How do you grip a surface where greasy side chains sit right beside charged ones? This site on a PH domain-containing protein from Fusobacterium mixes hydrophobic loop and strand residues with acids and bases, so a binder must cover nonpolar surface without burying unpaired charges. The binder here is a nanobody. All structures and binding changes are computed predictions, unconfirmed by measurement.

Target: MSIPAELLNIVFVEELKATPPEIEKMLVNGERVIASFKSLRDIGAITNKRIIYFNKQGLIGKKIEAYSIPLRSIDMFSSENAGIIDFTTEFQLWTKVGVMKMSFPKKVDVHNIIRAFSEYIL

Starting nanobody: QVQLQESGGGLVQAGGSLRLSCAASGNSIKDLALGWYRQAPGKEREFVAGIRLDEIRYADSVKGRFTISRDNAKNTVYLQMNSLKPEDTAVYYCAALDLLTNEKYWGQGTQVTVSS

Numbering is sequential along each chain, not an antibody scheme. Initially, the binder's framework residues Tyr37, Phe47 and Trp106 meet the target's Ile84 to Asp86 loop segment. CDR2 touches target Val13 and Phe87, while CDR3 reaches target Asn9, Val11, Leu40, Arg41, Ile84 and Glu90.

The first design pairs L53V with E55W in CDR2, and predicted binding is weaker. Binder Leu53 originally rests on target Val13, and Glu55 on target Phe87. The variant has no reliable pose, so contacts cannot explain the loss.

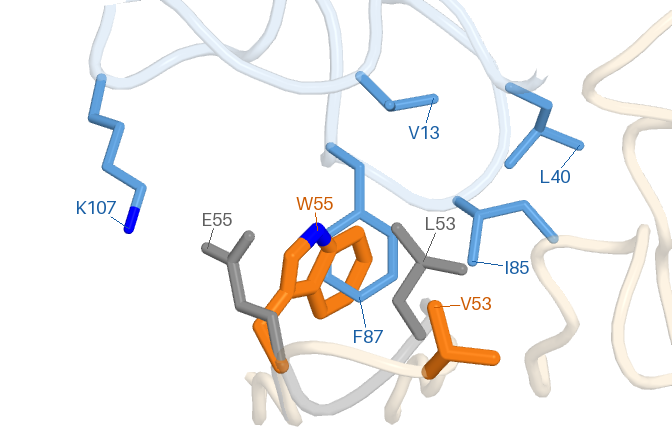
L53V and E55W laid onto the earlier pose, with old side chains gray, new ones orange, and target residues including Val13, Phe87 and Lys107 blue. Dashes in these pictures mark polar contacts in a single prediction; only those that persist from model to model count as bonds in the text.

With A33W in CDR1, predicted affinity decreases. The alanine only grazes target Ile85 and Phe87. Tryptophan may be too large for that space, though its placement is uncertain.

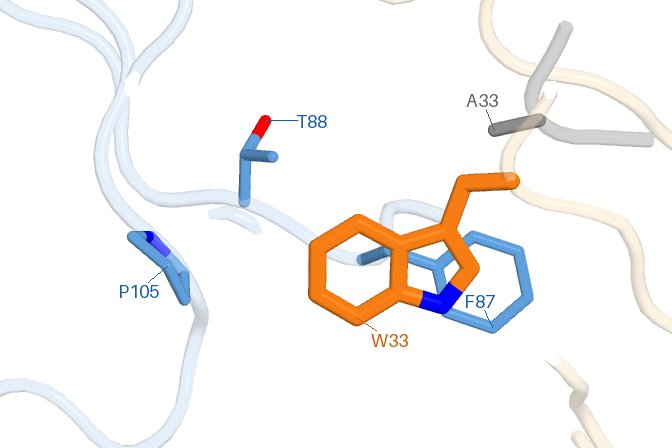
A33W beside target Phe87, Thr88 and Pro105.

Combining G50L and E55W in CDR2 gives a large predicted loss. Binder Gly50 hardly reaches target Ile85 and Phe87, and both swaps add bulk near that phenylalanine. Crowding is plausible, but there is no dependable structure to show it.

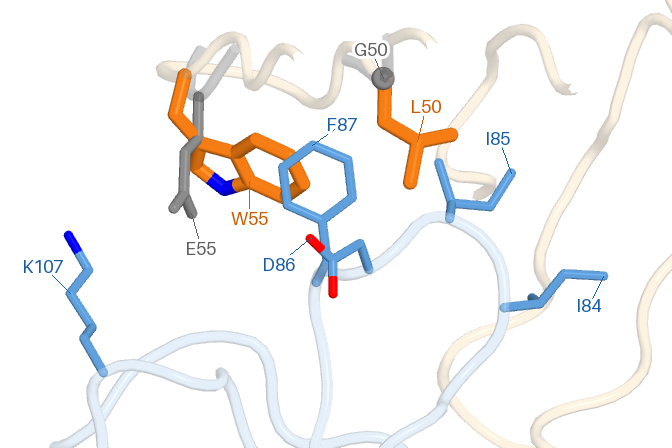
G50L and E55W laid onto the earlier pose, with target Ile84 through Phe87 and Lys107.

G50L with L53V is predicted to bind worse. This adds a side chain near target Phe87 and shortens the one against target Val13. The binding geometry is unresolved, and neither swap can be blamed alone.

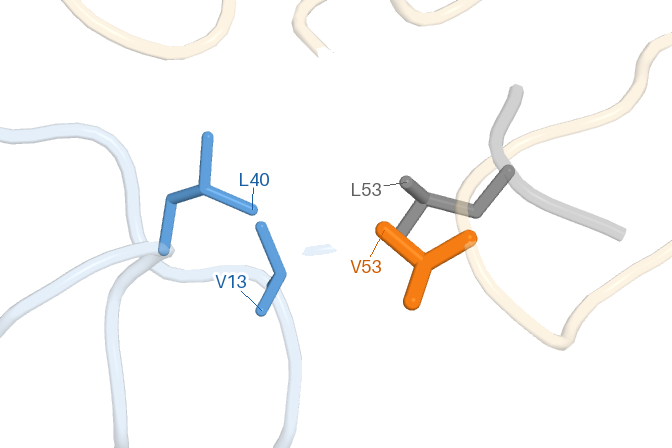
L53V near target Val13 and Leu40.

Pairing K30R in CDR1 with G50L weakens predicted binding. Binder Lys30 has no lasting target contact, and the variant cannot be placed confidently. Leu50 is common to this design and the previous two, suggesting that it fits poorly in the starting background.

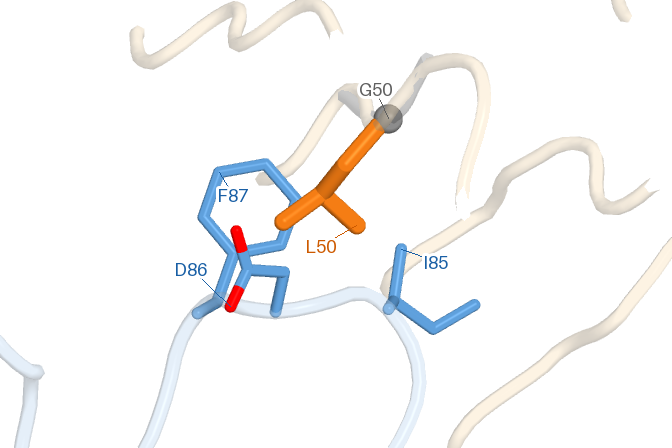
G50L laid onto the earlier pose beside target Ile85, Asp86 and Phe87.

With R57L in CDR2 and L99Q in CDR3, predicted affinity decreases sharply. Binder Arg57 hydrogen bonds to the backbone of target Asp86 and leans on Phe87, while binder Leu99 touches target Leu40. No trustworthy pose emerges, but a leucine side chain cannot donate that bond, and glutamine probably suits a greasy neighbour poorly.

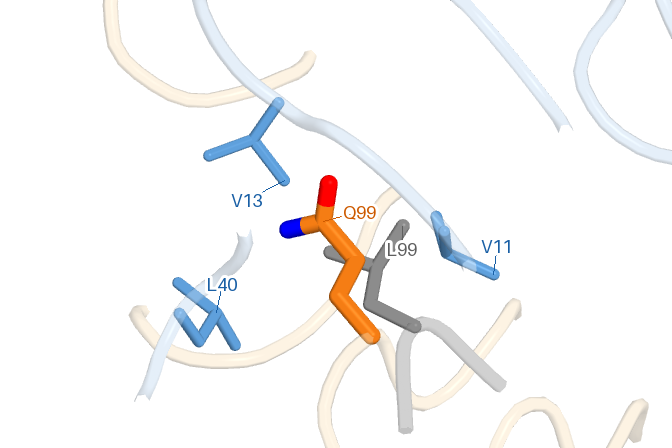
L99Q among target Val11, Val13 and Leu40.

K30R together with R52M in CDR2 gives a predicted gain, replacing the start as the best design so far. Arg30, like the lysine, makes no steady contact. Met52 gives up arginine's hydrogen bond to the target Val13 backbone but stays against target Phe87, and binder Asn102 gains a hydrogen bond to target Glu90. A flexible, uncharged side chain may suit the aromatic ring better, although the swaps are not separated. Both carry forward.

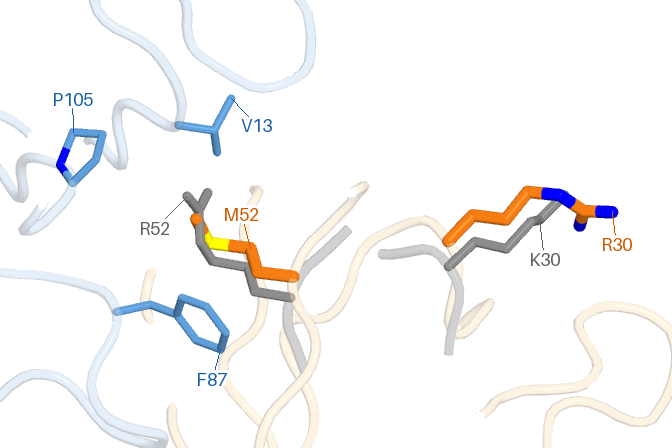
K30R and R52M, with target Val13, Phe87 and Pro105.

Adding M52Y and L99F makes predicted binding much weaker. In the best design so far, Met52 touches target Phe87 and Leu99 touches target Val13. Rigid rings may not fit where these aliphatic chains do, but the variant has no convincing pose to check.

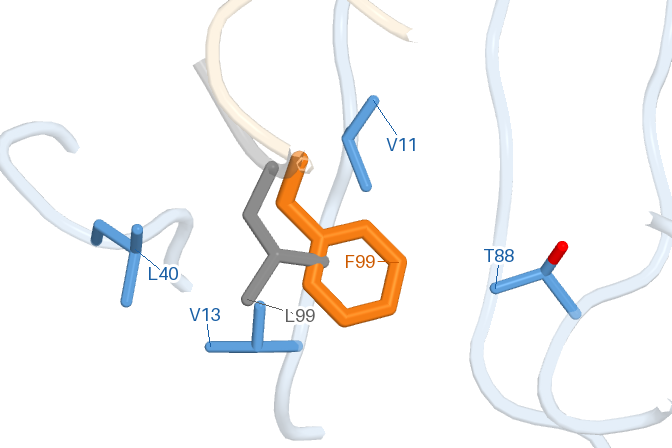
L99F near target Val11, Val13, Leu40 and Thr88.

D31Q in CDR1 plus R57D leaves predicted affinity about the same. Gln31 keeps the contact with target Leu40 but loses the salt bridge to Arg41. Asp57 loses arginine's hydrogen bond and salt bridge to target Asp86, along with its Phe87 contact. Rearrangement may compensate: binder Ala33 and Leu97 meet target Phe87 as binder Met52 leaves it. Neither swap is kept.

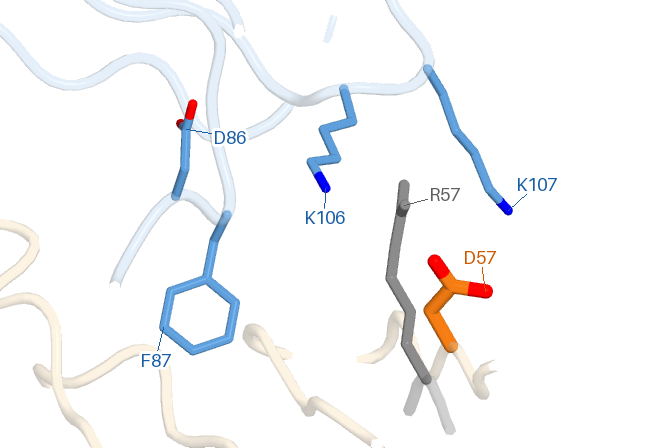
R57D with target Asp86, Phe87, Lys106 and Lys107.

For D31E with R57L, predicted binding is essentially unchanged, and the pair is set aside. Glu31 preserves the contact with target Leu40 and the salt bridge to Arg41. Leu57 still touches target Phe87 but drops the polar bonds to Asp86, which again look dispensable.

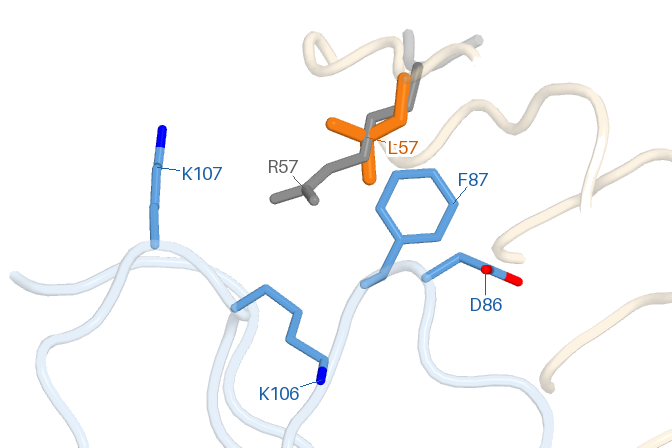
R57L with target Asp86, Phe87, Lys106 and Lys107.

L53V and E55W return, and predicted affinity increases, making this the best design so far. Val53 retains the contact with target Val13. Trp55 reaches beyond target Phe87 to Lys106 and Lys107, whose long aliphatic stems can lie against an indole. Binder Met52 also picks up target Pro105, and binder Tyr37 bonds to the target Asp86 backbone. The same pair gives a predicted loss in the starting design, so background matters, probably through nearby Met52 more than Arg30.

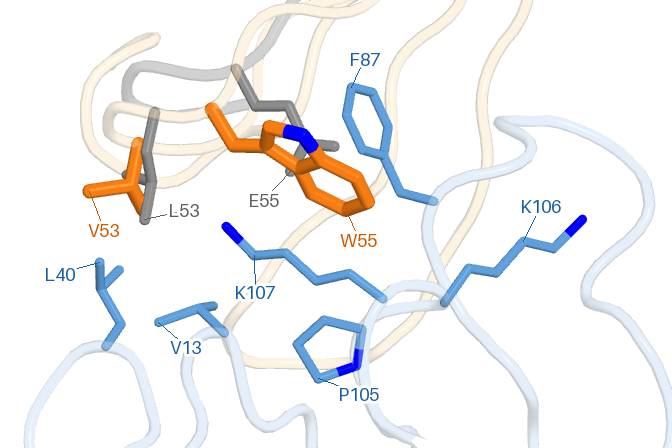
L53V and E55W with target Val13, Phe87 and Pro105 through Lys107.

The design with M52I and W55E is predicted to bind worse. Methionine spans target Val13, Phe87 and Pro105, whereas branched isoleucine merely brushes Phe87 and Thr88. Of tryptophan's partners, Glu55 keeps only target Lys107. Reduced nonpolar coverage is the likely cost.

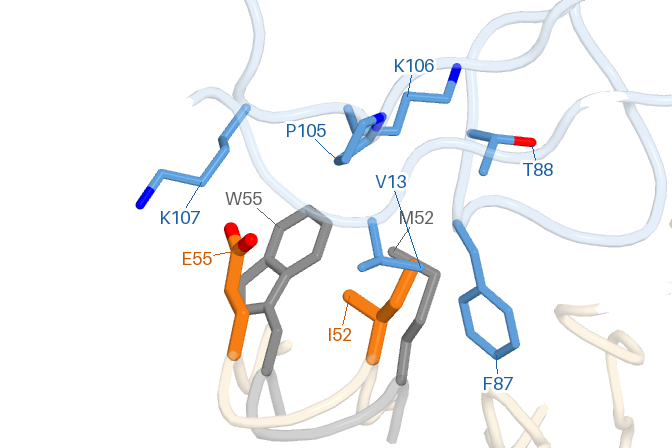
M52I and W55E with target Val13, Phe87, Thr88 and Pro105 through Lys107.

R57K plus L100M in CDR3 brings no appreciable change in predicted affinity. Lysine reproduces arginine's interactions with target Asp86 and Phe87, and methionine covers target Leu40 and Arg41 as leucine does. These conservative swaps are not retained.

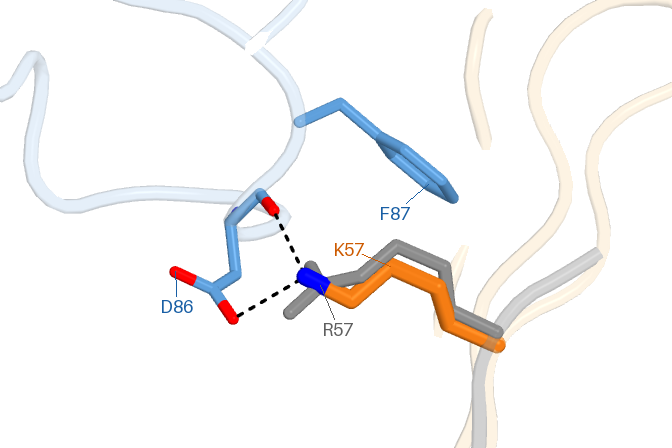
R57K beside target Asp86 and Phe87.

L99M with N102I, both in CDR3, produces a large predicted loss. Leu99 sits against target Val13 and Leu40, while Asn102 touches target Asn9 and Val11 and hydrogen bonds to Glu90. Isoleucine cannot supply that side-chain bond, which may matter, but the pose is uncertain and methionine could contribute too.

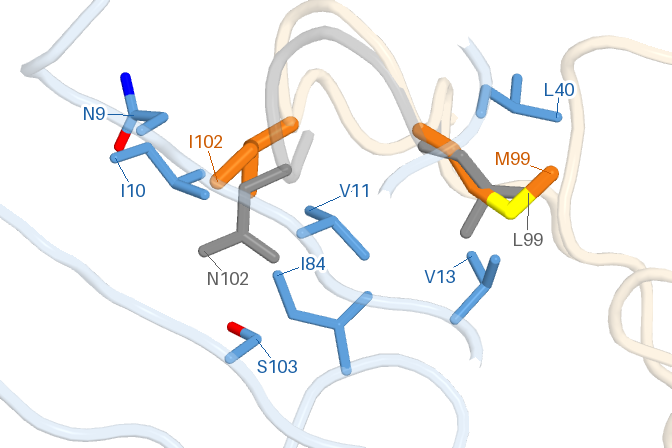
L99M and N102I with target residues including Asn9, Val11, Val13 and Leu40.

With W55G and L100I, predicted binding is weaker. Ile100 still meets target Leu40 and Arg41, but Gly55 gives up tryptophan's packing and only skims target Lys107. Binder Met52 and Arg57 also come off target Phe87. The missing indole is the likelier cause, despite a new backbone hydrogen bond from binder Asp54 to target Lys107.

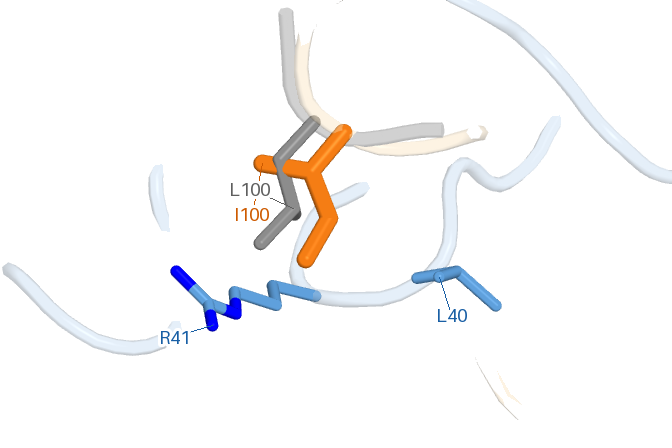
L100I beside target Leu40 and Arg41.

G50F combined with N102H is predicted to bind far worse. Phe50 packs against target Phe87, which glycine scarcely reaches. His102 keeps asparagine's partners and adds target Lys101 and Ser103, while binder Arg57 loses its bond to the target Asp86 backbone. These mostly added contacts do not explain the loss, though strain from the rings is possible.

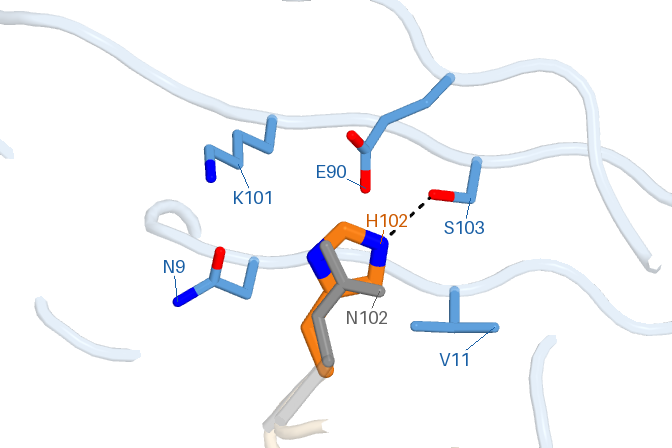
N102H among target Asn9, Val11, Glu90, Lys101 and Ser103.

G50L alone makes predicted binding stronger and is kept. Leucine closes the gap to target Phe87. Binder Tyr37 and Leu97 join it around that ring as Trp55 and Arg57 withdraw. Tyr37 also gains a hydrogen bond to target Asp86, while Arg57 loses its backbone bond there. The earlier Leu50 designs all carry Arg52 and a second swap, so the benefit seems to depend on the remodelled CDR2.

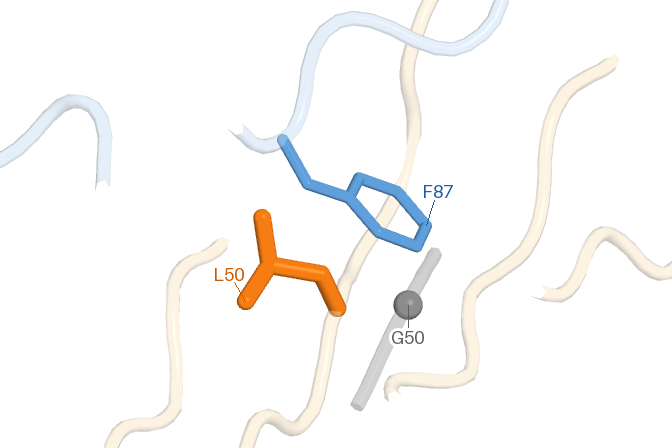
G50L beside target Phe87.

This is the best design overall. It carries K30R, G50L, R52M, L53V and E55W, and is predicted to bind far better than the start.

Final nanobody: QVQLQESGGGLVQAGGSLRLSCAASGNSIRDLALGWYRQAPGKEREFVALIMVDWIRYADSVKGRFTISRDNAKNTVYLQMNSLKPEDTAVYYCAALDLLTNEKYWGQGTQVTVSS

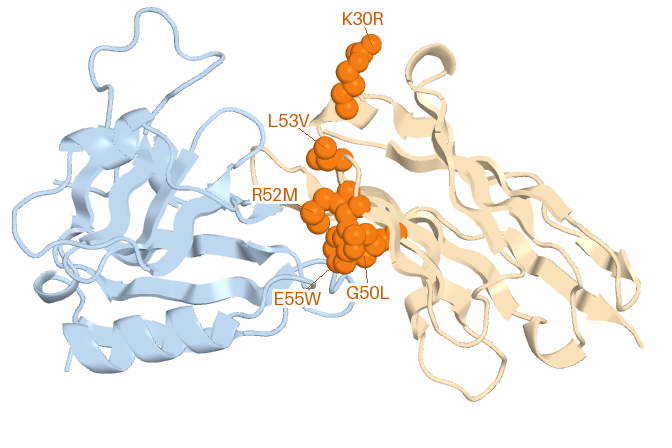
The final complex, with the target pale blue, the binder pale orange and side chains that differ from the start as orange spheres.

The predictions favor a fitted, nonpolar enclosure for target Phe87, built from binder Ala33, Tyr37, Leu50, Met52 and Leu97. Beside it, they favor a broad aromatic at binder position 55 against target Pro105 through Lys107, with Tyr37 bonding to the target's Ile84 to Asp86 loop and Trp106 covering its isoleucines. Aliphatic side chains at binder positions 53, 99 and 100 cover target Val13 and Leu40, while binder Asn102 and Lys104 give target Glu90 polar partners. Salt bridges from binder positions 31 and 57 appear optional.

The predictions disfavor tryptophan at binder position 33, and designs that remove Trp55, put rings at 50, 52 or 99, or replace Leu99 or Asn102, although all but the first rest on paired swaps. They favor added bulk at 50 and 55 only in designs that already carry Met52, so choose those neighbours together.